# Minibinder mutants against a bacterial GIY-YIG domain-containing protein

The site on this bacterial GIY-YIG domain-containing protein mixes aromatic rings and exposed backbone with flexible, charged side chains. A binder has to cover the oily surface while compensating polar groups for the water they lose. All structures and outcomes here are model predictions rather than laboratory measurements.

Target sequence: MHKQPAVYILASKRNGTLYVGVTSDLPKRVWEHKNNLVEGFTKRYRIHILVWYELHNNMESAILREKRIKGWKRSWKLRLIESINRDWQDLYHSIVWLDSGFRPLASA

Starting 79-residue minibinder: SIKALKKEFKSVGEKLAKGFKQLEEKGVDMDTIQDFADKIIDLEEQFKAAVDAGDEAAMADLISQQEEVLAEIEAELAQ

The predicted pose of the binder on its target:
């Protein structure tokens, strides 16, 4: 997958603690979280399951979206996640497949 | 110094982590837990920006805000 701005949500587990982030390189950033290379709260609490993401054409758009989602109460974030990922599957493997030229259909 | 302030922020962060784990072990509801997580995450992001700007006054203020969150967690644990 070419580098593309994205907003993403990590979870510690199904219905767990959520982290909202923004990045210019989603596969690399999630890999860093999973390998404990990002200092801070997510490392300490193993918040590393990619449960939702949204690709953007530019960082400005992604940053604005990320700020809006951060301000949402937890229940709204849960609805957003479950709108595309009802089972809280780890979406990391699907974005890695984009880099390899395979793109499985998103889970319903 | 910037290095000393980074070390202090990390040190208070470790205390926050211990308190946060205790909230989970006590079975505090997830809305409350998420509110504390959001505060901690927001402070970490602001601290990173302050470090990037070389703004030692902002860094010190954010450490004070960490300590306020820690006090809030301790109050929740006392209930």
């Amino acid at each position: 997958m070419h580098k593309q701005p994205a907003v993403y949500i990590l979870a510690s587990k199904r219905n767990g603690t959520l982290y909202v982030g923004v990045t210019s390189d989603l596969p690399k950033r999630v890999w860093e979280h999973k390998n404990n290379l990002v200092e801070g709260f997510t490392k300490r609490y193993r918040i590393h399951i990619l449960v939702w993401y949204e690709l953007h054409n530019n960082m400005e758009s992604a940053i604005l979206r990320e700020k809006r989602i951060k301000g949402w109460k937890r229940s709204w974030k849960l609805r957003l996640i479950e709108s595309i990922n009802r089972d809280w599957q780890d979406l990391y493997h699907s974005i890695v497949w984009l880099d390899s030229g395979f793109r499985p259909l998103a889970s319903a | 110094s910037i290095k000393a302030l980074k070390k202090e922020f990390k040190s208070v962060g470790e205390k926050l982590a211990k308190g946060f784990k205790q909230l989970e072990e006590k079975g505090v509801d997830m809305d409350t837990i998420q509110d504390f997580a959001d505060k901690i995450i927001d402070l970490e992001e602001q601290f990173k920006a302050a470090v990037d700007a070389g703004d030692e006054a902002a860094m010190a203020d954010l450490i004070s805000q960490q300590e306020e969150v820690l006090a809030e967690i301790e109050a929740e644990l006392a209930q």

Mutations are all in the binder, whose first two helices face the target. Each mutant is built from and compared with the incumbent, the best design so far.

1. Lysine 21 to arginine changes a helix 1 residue that grazes target Tyr45. Predicted binding is stronger, and the mutant becomes the incumbent. The arginine only brushes target Arg44, so the contacts leave the gain unexplained.

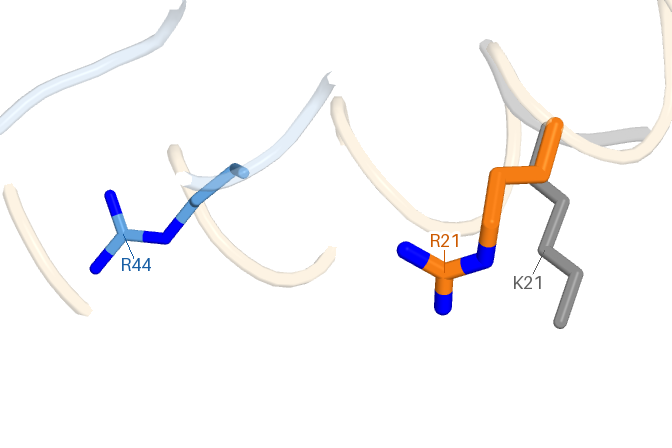
Lysine 21 to arginine beside target Arg44, with the old side chain gray, the new one orange and target residues blue. In every panel, a dashed line is a polar contact in that particular model; a bond that most other predictions lack is treated as absent in the text.

2. Glutamate 14 to tryptophan in helix 1 comes with isoleucine 33 to asparagine and alanine 37 to threonine in helix 2. The glutamate lightly touches target Arg44, and the other two skim Thr17. The set is predicted to boost binding and is carried forward. The tryptophan rests on target Arg44, while the threonine hydrogen-bonds to Thr17 and contacts Phe41. Closer packing may help, though no single mutation can take the credit.

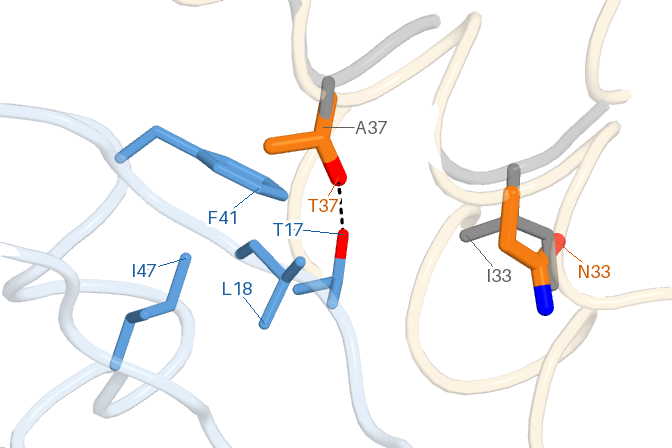
Alanine 37 to threonine and isoleucine 33 to asparagine near target Thr17 and Phe41.

3. This mutant combines glycine 13 to glutamate, phenylalanine 20 to glutamine and aspartate 31 to glutamine. The phenylalanine lies against target Thr17, Phe41 and Tyr45, while the glycine grazes Arg44 and the aspartate Arg74. Predicted binding is far weaker. The model finds no reliable placement, so lost hydrophobic cover is only a possible cause.

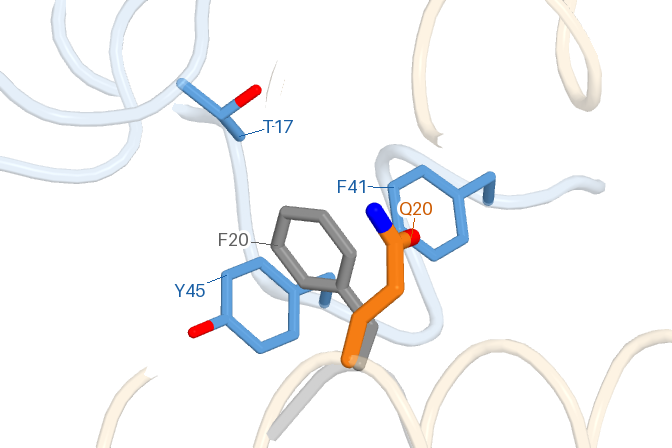
Phenylalanine 20 to glutamine, overlaid on the incumbent's pose, with target Thr17, Phe41 and Tyr45.

4. Glycine 13 to aspartate adds a side chain where helix 1 just meets target Arg44. The mutant is far less likely to bind, by the model. Although the aspartate forms a salt bridge with that arginine, binder Ala17 loses target Phe41 and Arg44, suggesting that the added bulk disturbs the helix's seating.

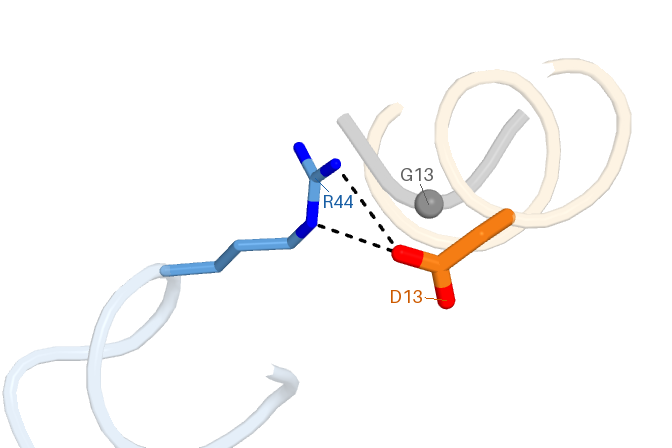
Glycine 13 to aspartate beside target Arg44.

5. Alanine 17 to leucine, arginine 21 to glutamine and glutamate 45 to glutamine come together. On the target, the alanine contacts Phe41 and Arg44, the arginine contacts Tyr45, and the glutamate pairs with Lys70. Predicted binding is much weaker. The leucine reaches target Tyr45 too, and hydrogen bonds to target Tyr19 and Lys70 replace the salt bridge. Crowding or lost charge could be responsible.

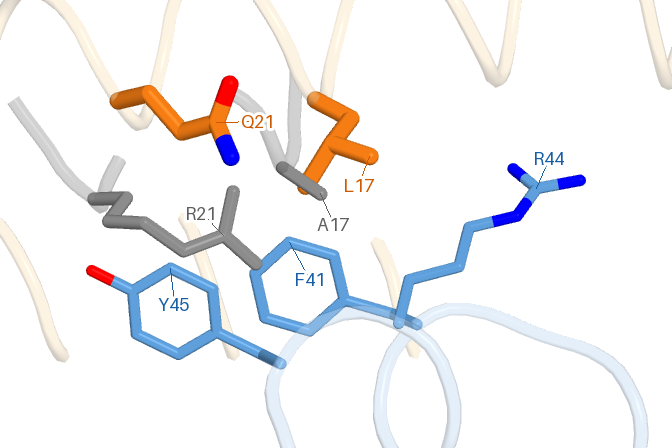
Alanine 17 to leucine and arginine 21 to glutamine with target Phe41, Arg44 and Tyr45.

6. Threonine 37 to phenylalanine replaces a residue that hydrogen-bonds to target Thr17 and touches Phe41. This is predicted to diminish binding. The ring reaches target Tyr45 and Ile47, but the hydrogen bond goes, and binder Ala17 and Phe20 lose target Phe41. The ring probably displaces its neighbours.

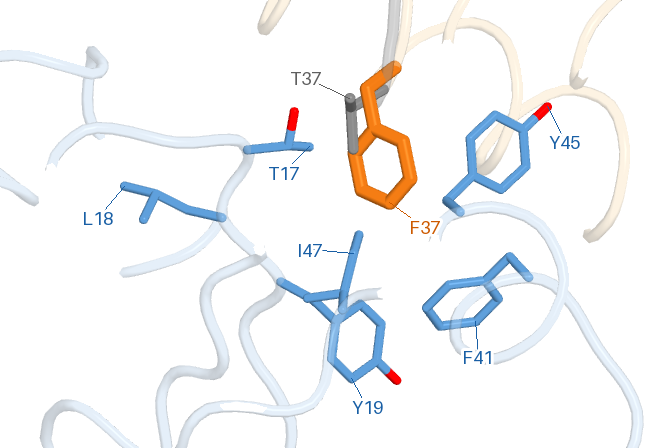
Threonine 37 to phenylalanine among target Thr17, Phe41, Tyr45 and Ile47.

7. Phenylalanine 20 to leucine trims a helix 1 residue lying against target Thr17, Phe41 and Tyr45. The mutant is more likely to bind, by the model, and becomes the incumbent. Leucine keeps both aromatic contacts and makes a backbone hydrogen bond with target Tyr45. Binder Asn33 now hydrogen-bonds to target Thr17 and Tyr45, perhaps because leucine leaves it room.

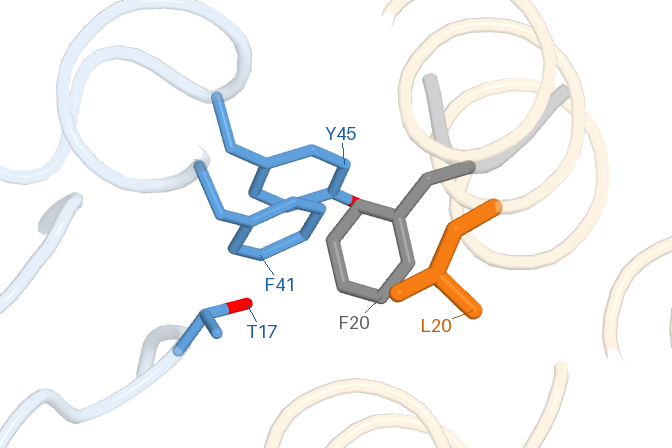
Phenylalanine 20 to leucine with target Thr17, Phe41 and Tyr45.

8. Glutamine 34 to aspartate shortens a helix 2 residue that hydrogen-bonds to target Arg74 and the backbone of Leu18. Predicted binding is far weaker. Aspartate forms a salt bridge with target Arg74 but loses Leu18, probably because it lacks glutamine's reach and hydrogen-bond donor.

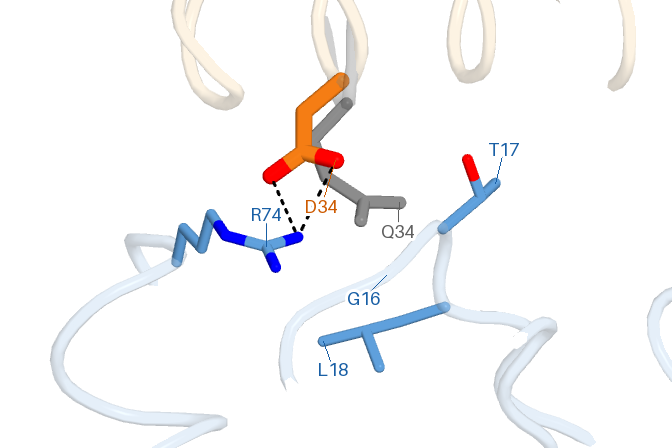
Glutamine 34 to aspartate near target Leu18 and Arg74.

9. Methionine 30 to glutamine alters a helix 2 residue nestled against target Gly16 and Arg74. The mutation is predicted to diminish binding sharply. Glutamine keeps only the arginine contact, and binder Asn33 loses its hydrogen bonds to the target. A nonpolar side chain seems better suited to lying against this loop.

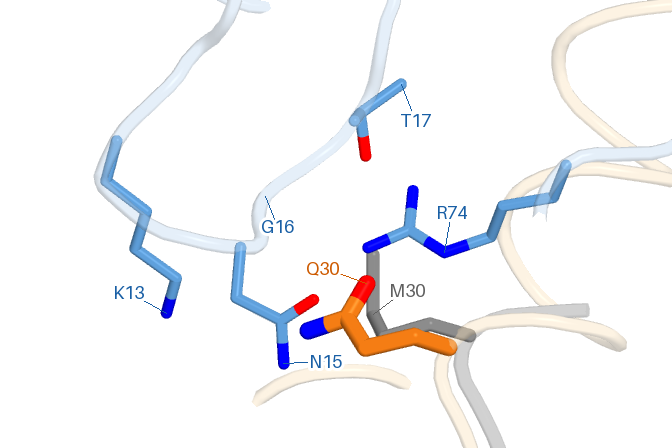
Methionine 30 to glutamine near target Gly16, Thr17 and Arg74.

10. Glutamate 24 to aspartate shortens a helix 1 residue that pairs with target Lys13 and hydrogen-bonds to Tyr45. Predicted binding is weaker. The salt bridge survives, but both this position and binder Asn33 lose their hydrogen bonds to target Tyr45. Length appears to matter even when charge is kept.

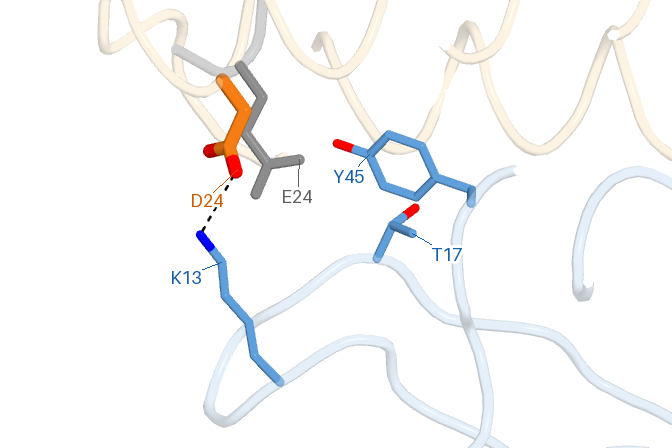
Glutamate 24 to aspartate with target Lys13, Thr17 and Tyr45.

11. Glycine 13 to serine puts a small, neutral side chain where the binder skims target Arg44. By the model, the mutant is much less likely to bind. Serine presses against that arginine, and binder Ala17 again loses target Phe41. Together with the aspartate result, this points to a shortage of space.

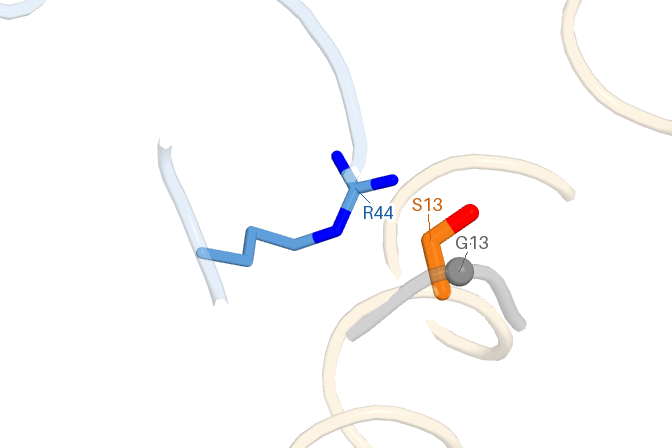
Glycine 13 to serine beside target Arg44.

12. Glycine 13 to tyrosine joins methionine 30 to tyrosine and threonine 37 to tyrosine. On the target, the glycine grazes Arg44, the methionine contacts Gly16 and Arg74, and the threonine contacts Thr17 and Phe41. Predicted binding is far weaker. No dependable arrangement emerges, and although the rings may overfill the interface, their effects cannot be separated.

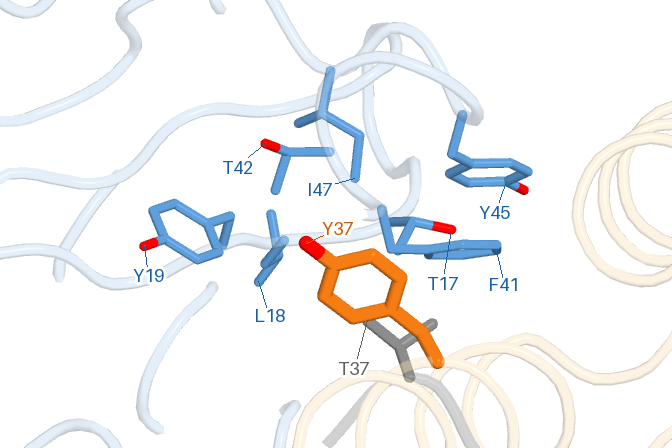
Threonine 37 to tyrosine among target Thr17, Phe41, Tyr45 and Ile47.

13. This mutant carries tryptophan 14 to alanine, arginine 21 to aspartate and isoleucine 41 to phenylalanine. The tryptophan covers target Arg44, the arginine engages Tyr45 and the Arg44 backbone, and the isoleucine contacts target Tyr19 and Phe41. The combination is predicted to diminish binding greatly. The aspartate pairs with target Arg46 and the new ring also reaches Thr42 and Ile47, but alanine hardly meets Arg44, and binder Glu44 loses packing against target Phe41. These losses may outweigh the additions.

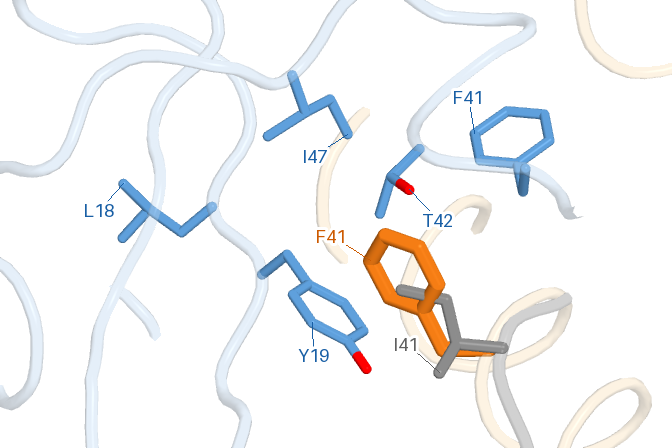
Isoleucine 41 to phenylalanine among target Tyr19, Phe41, Thr42 and Ile47.

14. Arginine 21 to glutamate reverses the charge of a residue that lies on target Tyr45 and hydrogen-bonds to the Arg44 backbone. Predicted binding is much weaker. Glutamate only brushes the tyrosine and cannot donate a hydrogen bond to a backbone carbonyl, which likely contributes to the drop.

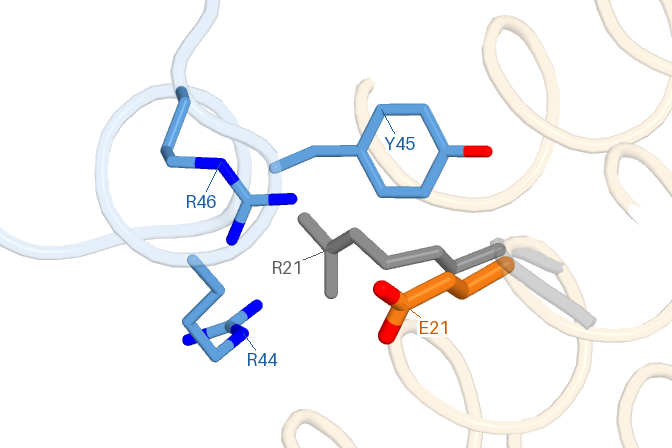
Arginine 21 to glutamate with target Arg44, Tyr45 and Arg46.

15. Lysine 10 to arginine changes the helix 1 residue salt-bridged to target Glu39. Predicted binding is essentially unchanged, and the incumbent stays. The arginine instead sits near the like-charged target Lys43, suggesting that the original pairing contributes little.

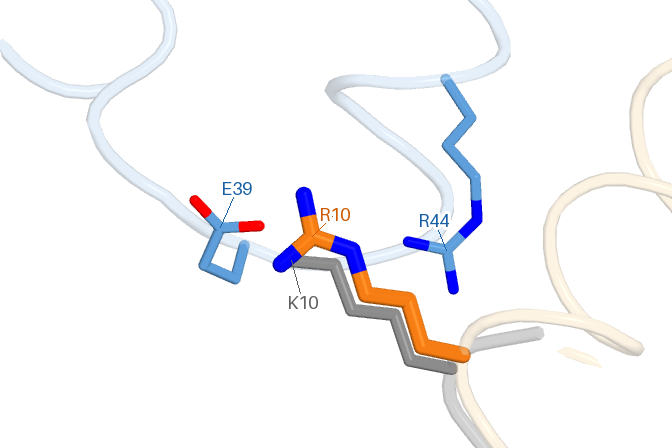
Lysine 10 to arginine with target Glu39 and Arg44.

16. Leucine 20 to valine shrinks a side chain resting on target Phe41 and Tyr45. The mutant is less likely to bind, by the model. Valine keeps those contacts, but binder Asn33 loses its hydrogen bonds to target Thr17 and Tyr45. The shorter, beta-branched shape may support this network less well.

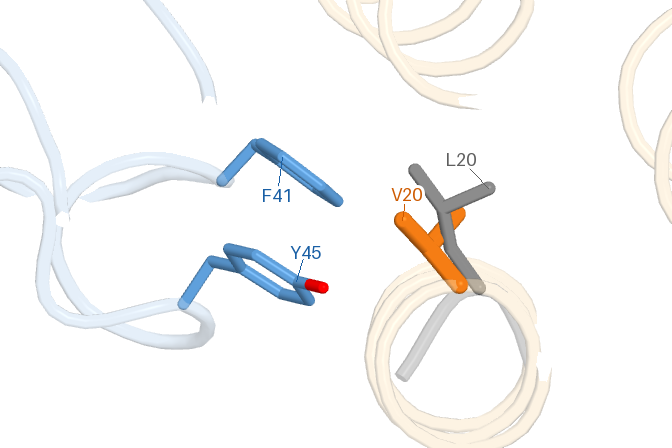
Leucine 20 to valine with target Phe41 and Tyr45.

17. Isoleucine 41 to tyrosine enlarges a helix 2 residue set against target Tyr19 and Phe41. Predicted binding is far weaker. Tyrosine keeps both partners and adds a hydrogen bond to the backbone of target Leu18, so the contacts do not explain the loss.

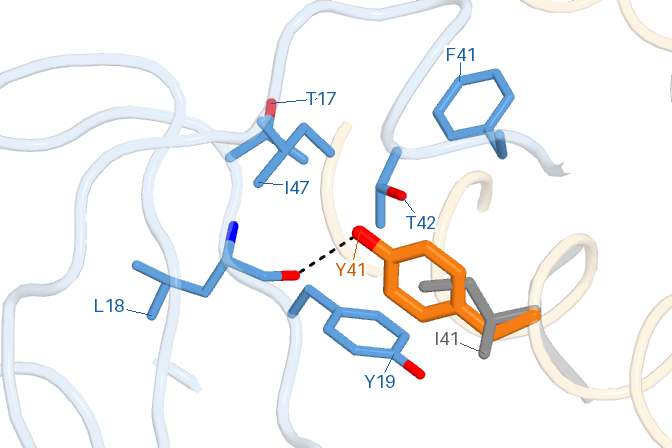
Isoleucine 41 to tyrosine among target Leu18, Tyr19 and Phe41.

The best design overall is mutant 7. It carries glutamate 14 to tryptophan, phenylalanine 20 to leucine, lysine 21 to arginine, isoleucine 33 to asparagine and alanine 37 to threonine. Its predicted binding is far stronger than the starting design's, and its interface is modelled with confidence.

Final sequence: SIKALKKEFKSVGWKLAKGLRQLEEKGVDMDTNQDFTDKIIDLEEQFKAAVDAGDEAAMADLISQQEEVLAEIEAELAQ

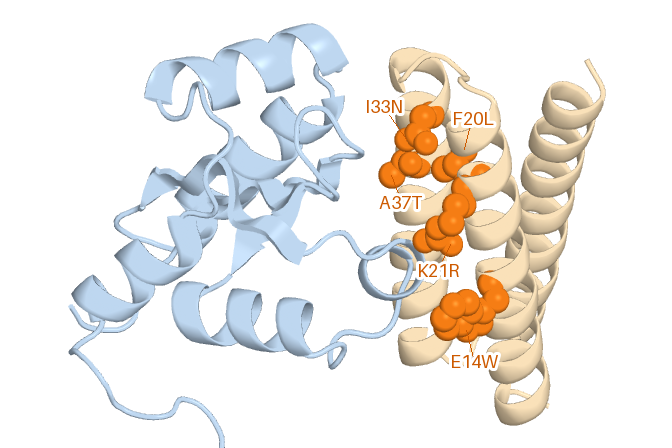
The final complex, with the target pale blue, the binder pale orange and side chains that differ from the start as orange spheres.

The predictions favor a binder that covers target Phe41, Tyr45 and Tyr19 with medium-sized aliphatic side chains, Leu20 and Ile41, and lays Met30 against target Gly16. They also favor glycine at binder position 13, where even serine is costly, and a compact Thr37. Binder Trp14, Ala17 and Asn33 belong to this interface, though none is tested alone.

Around that core, the model prefers polar side chains with enough reach: binder Arg21 and Gln34 for the target backbone, and binder Glu24 for target Lys13 and Tyr45. Binder Asp38, Glu44 and Glu45 pair with target Lys77, Arg44 and Lys70, but their individual worth is untested. The predictions argue against aromatic rings at binder positions 37 and 41, shortening Leu20 or Glu24, glutamine at 30, an acid at 21, and trading close packing or a backbone hydrogen bond for a new salt bridge.